The surface that the binder covers is a patch of strands and adjoining loops on a DUF7352 domain-containing protein from Kurthia, with a mixture of aromatic, aliphatic and polar side chains. The binder is a nanobody of 121 residues. All structures and effects on binding described here come from computation, not measurement.

The target, possibly one domain of the full protein: MKVYKYPVRVNTVETIDLPLGAKPLSIAFQYDKVYIYALVKPEEQKTASVQVIVAGTGDPLPEDIDTFTYLNTIQMFDQQWNLHGFYKK

The starting nanobody: QVQLVESGGGLVQAGGSLRLSCAASGFTFRSLQRAWYRQAPGKEREWVAAILASLGLTRYADSVKGRFTISRDNAKNTVYLQMNSLKPEDTAVYYCNVSRPVNDTGEEKYWGQGTQVTVSA

Predicted structure:
Amino acid sequence: MKVYKYPVRVNTVETIDLPLGAKPLSIAFQYDKVYIYALVKPEEQKTASVQVIVAGTGDPLPEDIDTFTYLNTIQMFDQQWNLHGFYKK
Amino acid sequence: QVQLVESGGGLVQAGGSLRLSCAASGFTFRSLQRAWYRQAPGKEREWVAAILASLGLTRYADSVKGRFTISRDNAKNTVYLQMNSLKPEDTAVYYCNVSRPVNDTGEEKYWGQGTQVTVSA
């Protein structure tokens, strides 16, 4: 098992393909991008689609947000930016 | 070297509008926040608005929400602050700012010289 990172956009529901059986862990901001980190088996060649939304405090969320799993919140630039990550298999 | 040049300040009556500009040059940084701060006489410098260029995100202080809009022009490497429905309380020197991460916990901040905005009653 290894931890891989995948870039994601902010304020939009994004569908990404992860290795089958991957477990999303957290979001992080690195340089100019937000990534979702996931626990994966590097040898797994099959993929599954996962929906991801990263949004700031007070920003709109999709109406079906209650079907998503919360990951974590990241704070950046002296806590001026707070981004919350969610996913749905 | 990073250089920040503000313009667009001036005297305006309450209810009026101004548009501030901050032209930047010497950028080699990837992860940048562009922001506007202001400082009224006898007060500490306060944050007004910020934009994360790479993520397309904006944020505003509660005192200016709905009245001020931060935007940018990538081709000109310029950030704007459109200020509408100005109040005497908005009177201040306005500074543009660039912040970059230096490491996991630190930032470098760069400031312009400031432009005066005066709102008369």

Numbering runs sequentially along each chain, not by an antibody scheme, and residues are the binder's unless marked as the target's. Each mutant is made from, and compared with, the best design so far, called the baseline. The starting nanobody has no reliable placement on the target, so its contacts cannot be assigned.

The first mutant changes Q to W at position 33 in CDR1 and R to F at position 59 in CDR2. It ranks worse. With these two aromatic rings there is still no dependable pose, and no contacts to explain the loss.

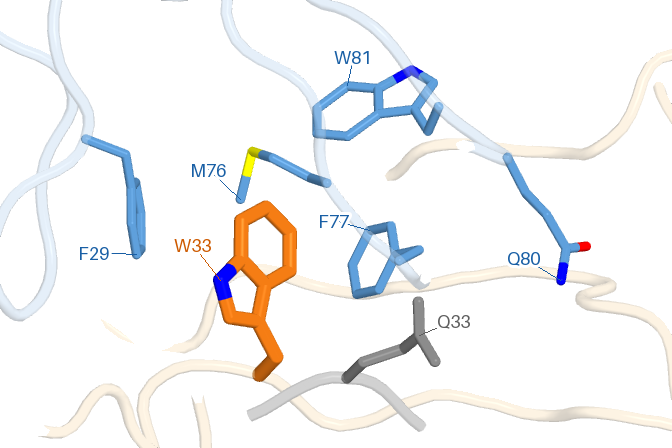
Q to W at position 33 near target F77, Q80 and W81, with the old side chain gray, the new one orange and target residues blue. Throughout, dashed lines are the polar contacts of just the one model drawn; the text goes by what most predictions agree on, which may be fewer bonds.

Next come A to M at position 50, S to R at 54 and L to I at 57, all in CDR2. The combination is computed to be unfavorable, and the placement stays uncertain.

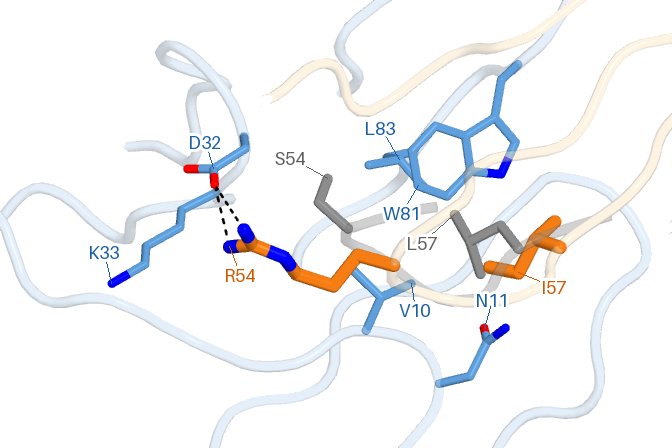
L to I at position 57 and S to R at 54, with target V10, D32 and W81.

Changing L to G at both positions 52 and 57 is expected to hurt. No pose emerges, though glycine may cost both hydrophobic surface and loop rigidity.

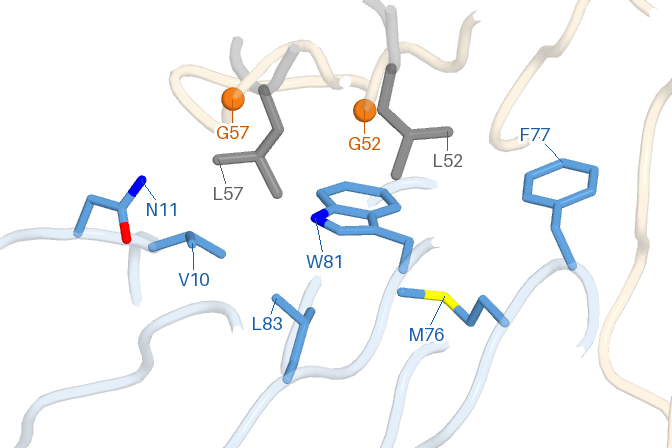
L to G at positions 52 and 57, with target V10, F77 and W81.

R to N at position 30 is paired with L to P at 52. This mutant also ranks worse, with no trustworthy structure to say why.

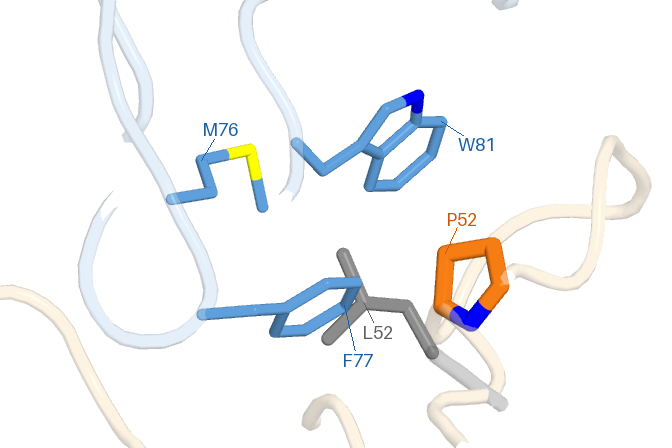
L to P at position 52, with target M76, F77 and W81.

With S to T at position 54 and P to L at 101 in CDR3, the ranking is essentially unchanged. The pose remains unresolved, and the starting design is still the baseline.

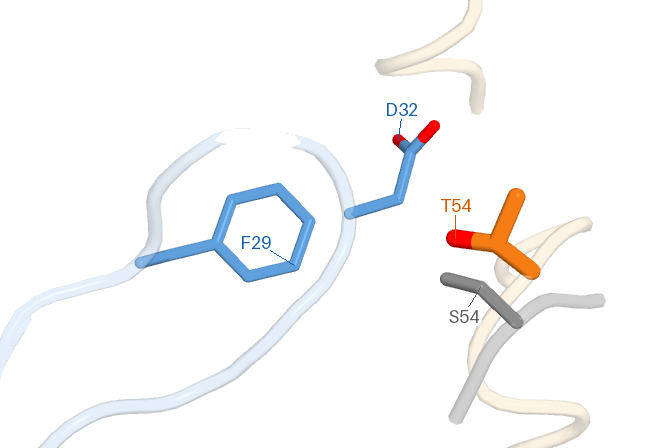
S to T at position 54, with target F29 and D32.

Another CDR2 mutant combines L to P at position 52, L to R at 55, L to F at 57 and T to D at 58. It is computed to be unfavorable, again without interpretable contacts.

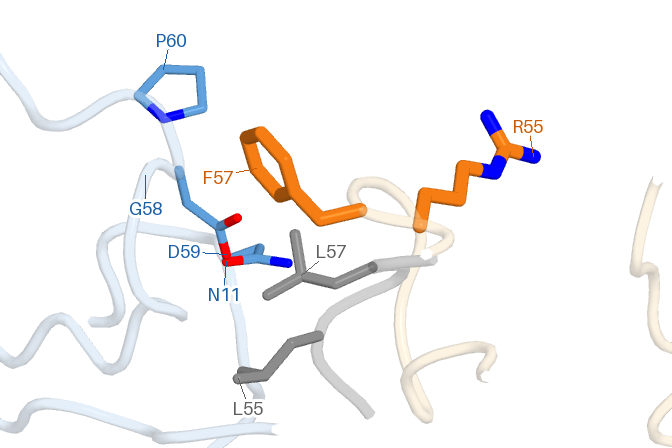
L to F at position 57 and L to R at 55, with target N11 and D59, the old binder laid onto the new pose.

Now consider Q to R at position 33 with L to I at 52. The pair ranks better and becomes the baseline. A defined pose appears: R33 and I52 both rest against target F77 and W81, and R33 hydrogen-bonds to target Q80. Arginine plausibly suits this spot because its long stem can lie along aromatic rings while its tip reaches a polar partner, but the credit belongs to the pair.

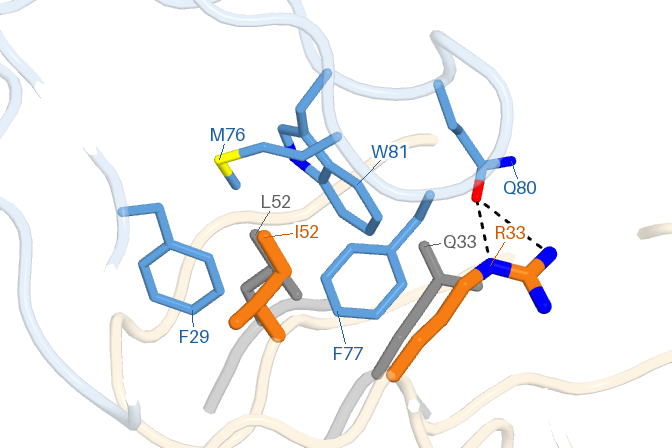
Q to R at position 33 and L to I at 52, with target F77, Q80 and W81.

S to I at position 31 comes with D to P at 104. S31 touches target F29 and hydrogen-bonds to the backbone of target Y31, while D104 has no stable partner. The mutant ranks worse. Neither new residue holds a contact, and the interface shifts: R30 and L32 engage target D32 and Y37 bonds to target Q80, but S54 loses its packing against target D32, and L57 against target L83. The gains apparently fail to offset the losses.

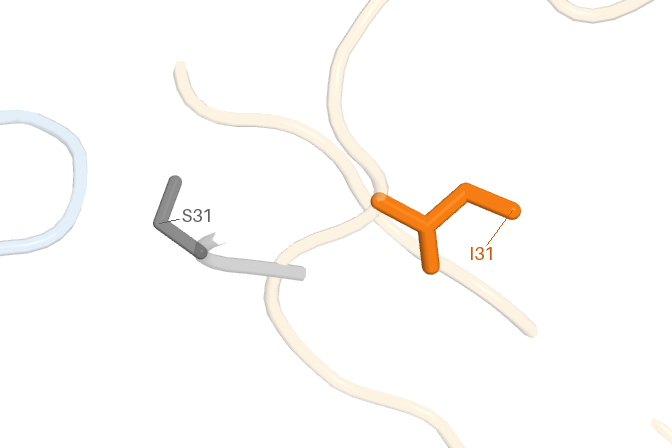
S to I at position 31, with the old binder laid onto the new pose.

The next changes are T to I at position 28, L to Y at 55, L to R at 57 and R to A at 59. T28 is off the interface, but L55 covers target F29 and V34, L57 meets target V10, W81 and L83, and R59 lies against target Q80 and W81, bonding to the former's backbone. The result ranks far worse, and the pose is lost. Putting charge on a hydrophobic patch and deleting a hydrogen bond are both plausible causes.

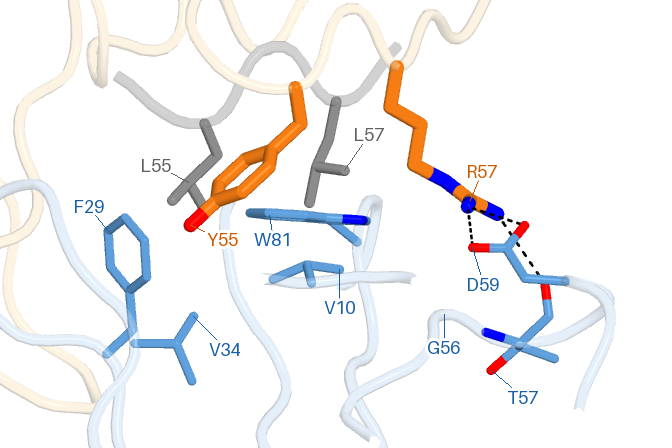
L to R at position 57 and L to Y at 55, with target V10, F29, V34 and W81.

Take T to L at position 28, R to G at 33, I to M at 51 and L to F at 55. R33 and L55 make the contacts just described, whereas I51 only grazes target W81. This set is expected to hurt. No clear placement survives, perhaps because glycine cannot replace arginine's packing and hydrogen bond.

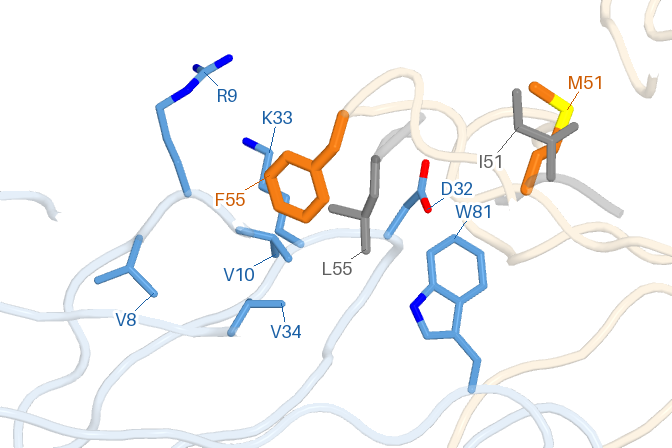
L to F at position 55 and I to M at 51, with target V10, V34 and W81.

A to Q at position 50 and L to I at 57 alter two residues that both sit against target W81. The mutant ranks far worse and cannot be placed reliably. Position 50 may lack room for glutamine, or isoleucine's branch near the backbone may fit poorly at 57.

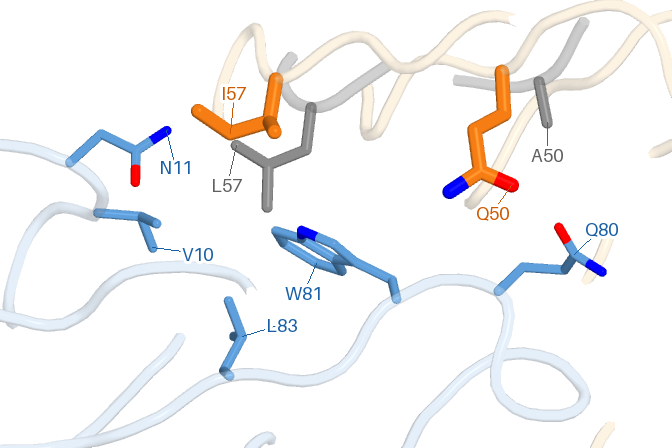
L to I at position 57 and A to Q at 50, with target V10, W81 and L83.

R to G at position 30 and I to T at 51 accompany L to K at 57. R30 and I51 merely brush target D32 and W81 respectively, while L57 occupies its hydrophobic patch. The trio is computed to be strongly unfavorable, and the pose disappears. Lysine's charge among nonpolar groups is a likely contributor.

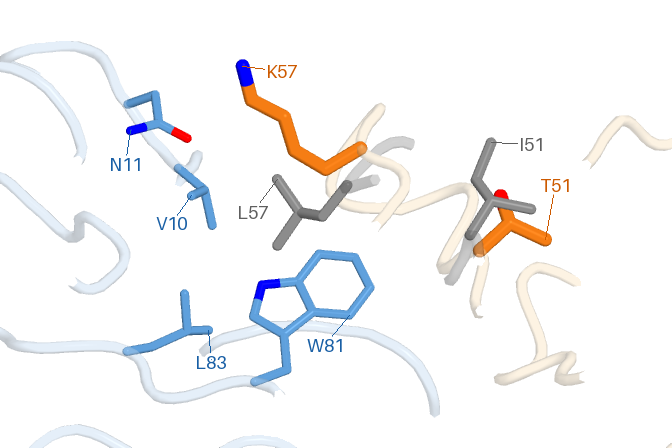
L to K at position 57 and I to T at 51, with target V10, W81 and L83.

Next are I to L at position 51, I to L at 52, S to R at 99 and E to D at 107. I52 packs against target F77 and W81; more faintly, I51 touches target W81, S99 target F77, and E107 target F77 and D78. The computed effect is about neutral, so the baseline stays. L52 keeps both aromatic contacts, R99 meets target F77 and forms a salt bridge with target D78, and L55 reaches target K33. However, D107 disengages, S31 leaves target F29 and L57 leaves target V10, which may cancel the gains.

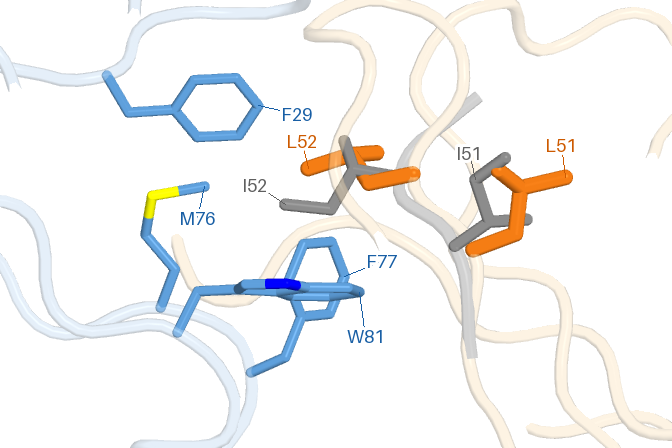
I to L at positions 51 and 52, with target F77 and W81.

Another mutant carries S to V at position 31, L to D at 55, T to I at 58 and S to E at 99. S31 and L55 share target F29, while T58 and S99 skim target W81 and F77 respectively. It ranks far worse, with no credible pose. Aspartate probably suits the nonpolar site at 55 badly, and target D78 may repel E99.

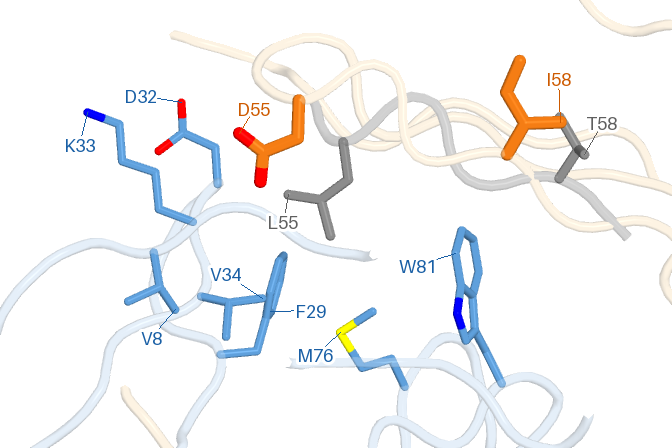
L to D at position 55 and T to I at 58, with target F29, V34 and W81.

A to P at position 53 and D to P at 104 replace residues with no lasting target contact. Together they are expected to help, and both enter the baseline. Neither proline engages the target, but E107 settles against target F77. Proline restricts the backbone, so the benefit may lie in loop shape.

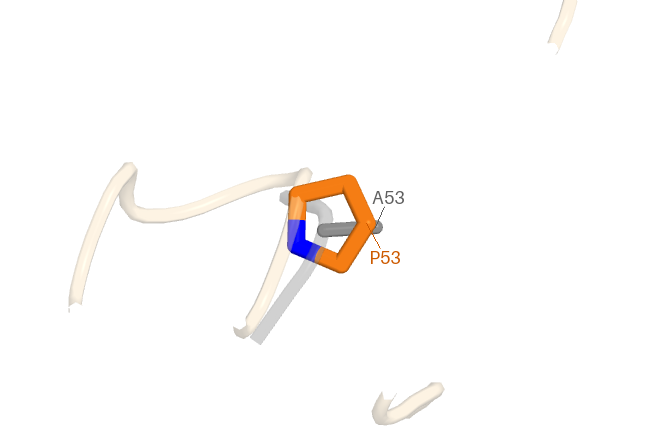
A to P at position 53.

In CDR3, R to S at position 100, N to T at 103 and K to E at 109 likewise replace residues without steady partners. This is computed to be highly unfavorable, and the placement becomes uncertain. Existing contacts do not explain it, although a more negative loop may be unwelcome near target D78.

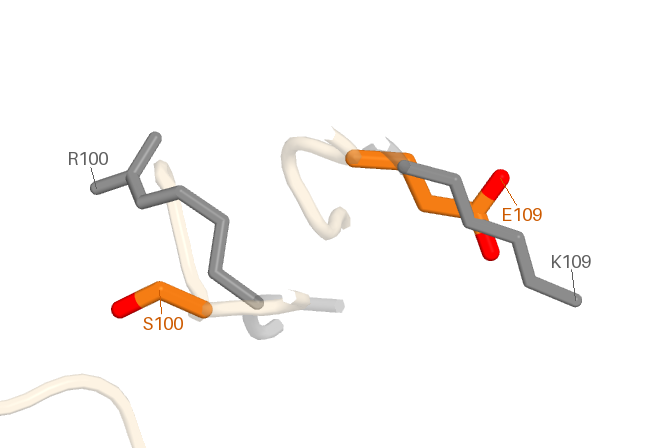
K to E at position 109 and R to S at 100.

Now take R to M at position 34, S to A at 99 and E to Y at 107. R34 has no steady contact, S99 grazes target F77, and E107 lies on that ring close to the like charge of target D78. The mutant ranks better and is carried forward. A99 and Y107 both pack against target F77, while M34 stays off the target. L55 gains target V10, P101 moves from target F77 to target Y31, and P104 makes a backbone-to-backbone hydrogen bond with that tyrosine as S31 releases it. Less repulsion and better nonpolar packing are reasonable explanations.

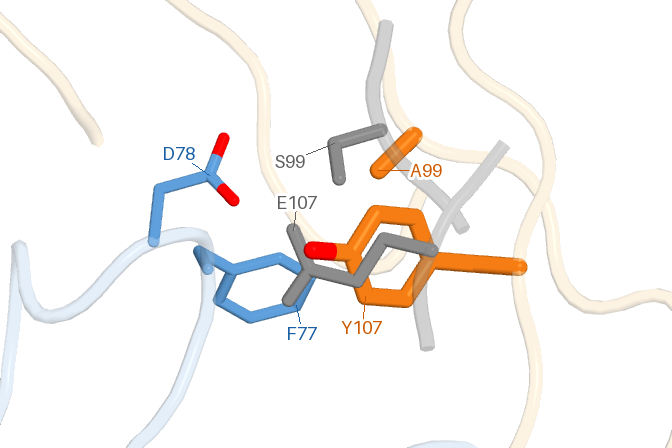
E to Y at position 107 and S to A at 99, with target F77 and D78, the old binder laid onto the new pose.

F to N at position 29 joins R to S at 100, P to A at 101 and N to T at 103. Of these, only P101 and, lightly, N103 touch the target, both at its Y31. The set is computed to be favorable and becomes the baseline. A101 and T103 preserve those contacts and R30 gains packing against target D32, which only partly explains the improvement. Since S100 and T103 are tolerated here, suspicion for the earlier CDR3 loss falls on K to E at 109.

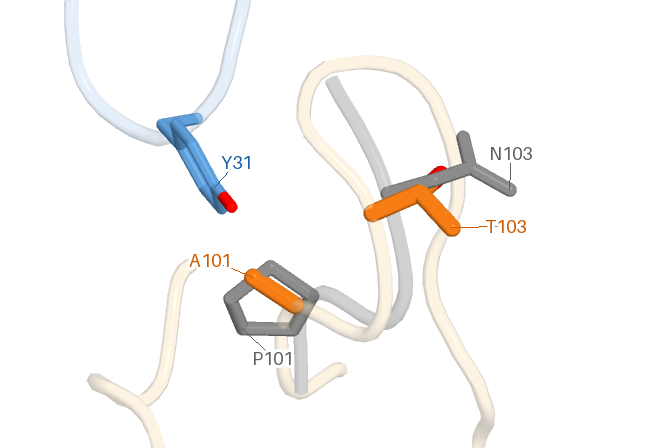
P to A at position 101 and N to T at 103, with target Y31.

Back in CDR2, the changes are A to L at position 50, I to V at 52 and S to K at 54. A50 touches target W81, I52 spans target F77 and W81, and S54 hydrogen-bonds to the backbone of target D32. The mutant ranks far worse and has no reliable pose. Crowding at 50, shorter reach at 52 and a lost hydrogen bond at 54 could each contribute.

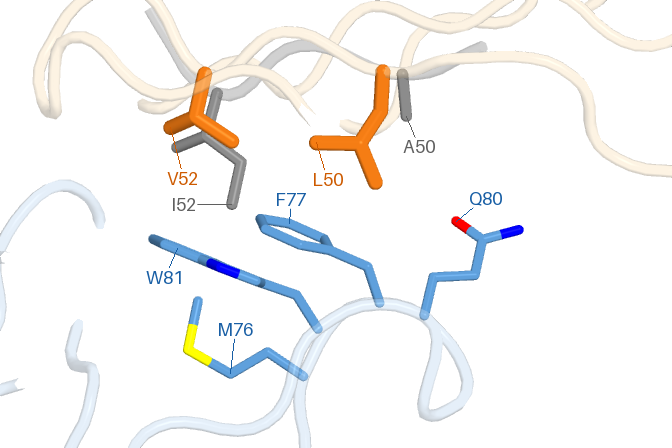
I to V at position 52 and A to L at 50, with target F77 and W81.

The best design overall is therefore the standing baseline, carrying N29, R33, M34, I52, P53, A99, S100, A101, T103, P104 and Y107. It ranks far better than the start, and its predicted interface is moderately confident.

Its sequence: QVQLVESGGGLVQAGGSLRLSCAASGFTNRSLRMAWYRQAPGKEREWVAAIIPSLGLTRYADSVKGRFTISRDNAKNTVYLQMNSLKPEDTAVYYCNVASAVTPTGYEKYWGQGTQVTVSA

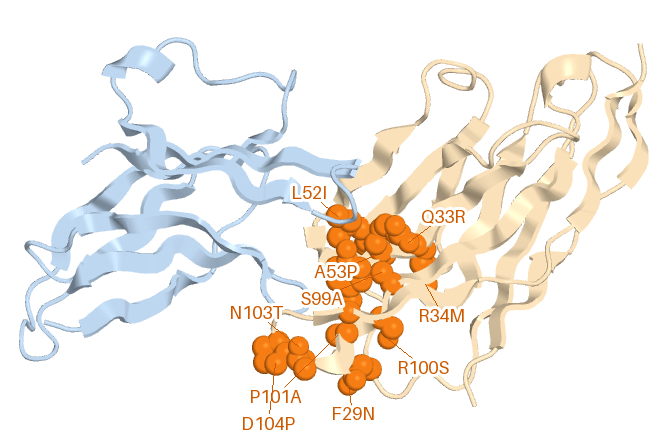
The whole final complex, with the target pale blue, the binder pale orange and side chains that differ from the start as orange spheres.

For this target, the predictions favor close packing around its F77 and W81: small A50 and A99, isoleucine or leucine at 52, aromatic Y107, and the stems of R33 and R59. Both arginines also hydrogen-bond to target Q80, which framework W47 rests against. Leucines are favored at 55 and 57, together covering target V10, F29, V34 and W81. Around this core, S54 and P104 bond to the backbone of target D32 and Y31 respectively, while R30 and K109 form salt bridges with target D32 and D78.

The predictions disfavor larger residues at 50, charged or aromatic replacements at 55 and 57, long basic side chains at 54, stripping the side chain from 33 or 59, and acidic residues near target D78. Because every mutant combines changes, these preferences for single positions remain inferences.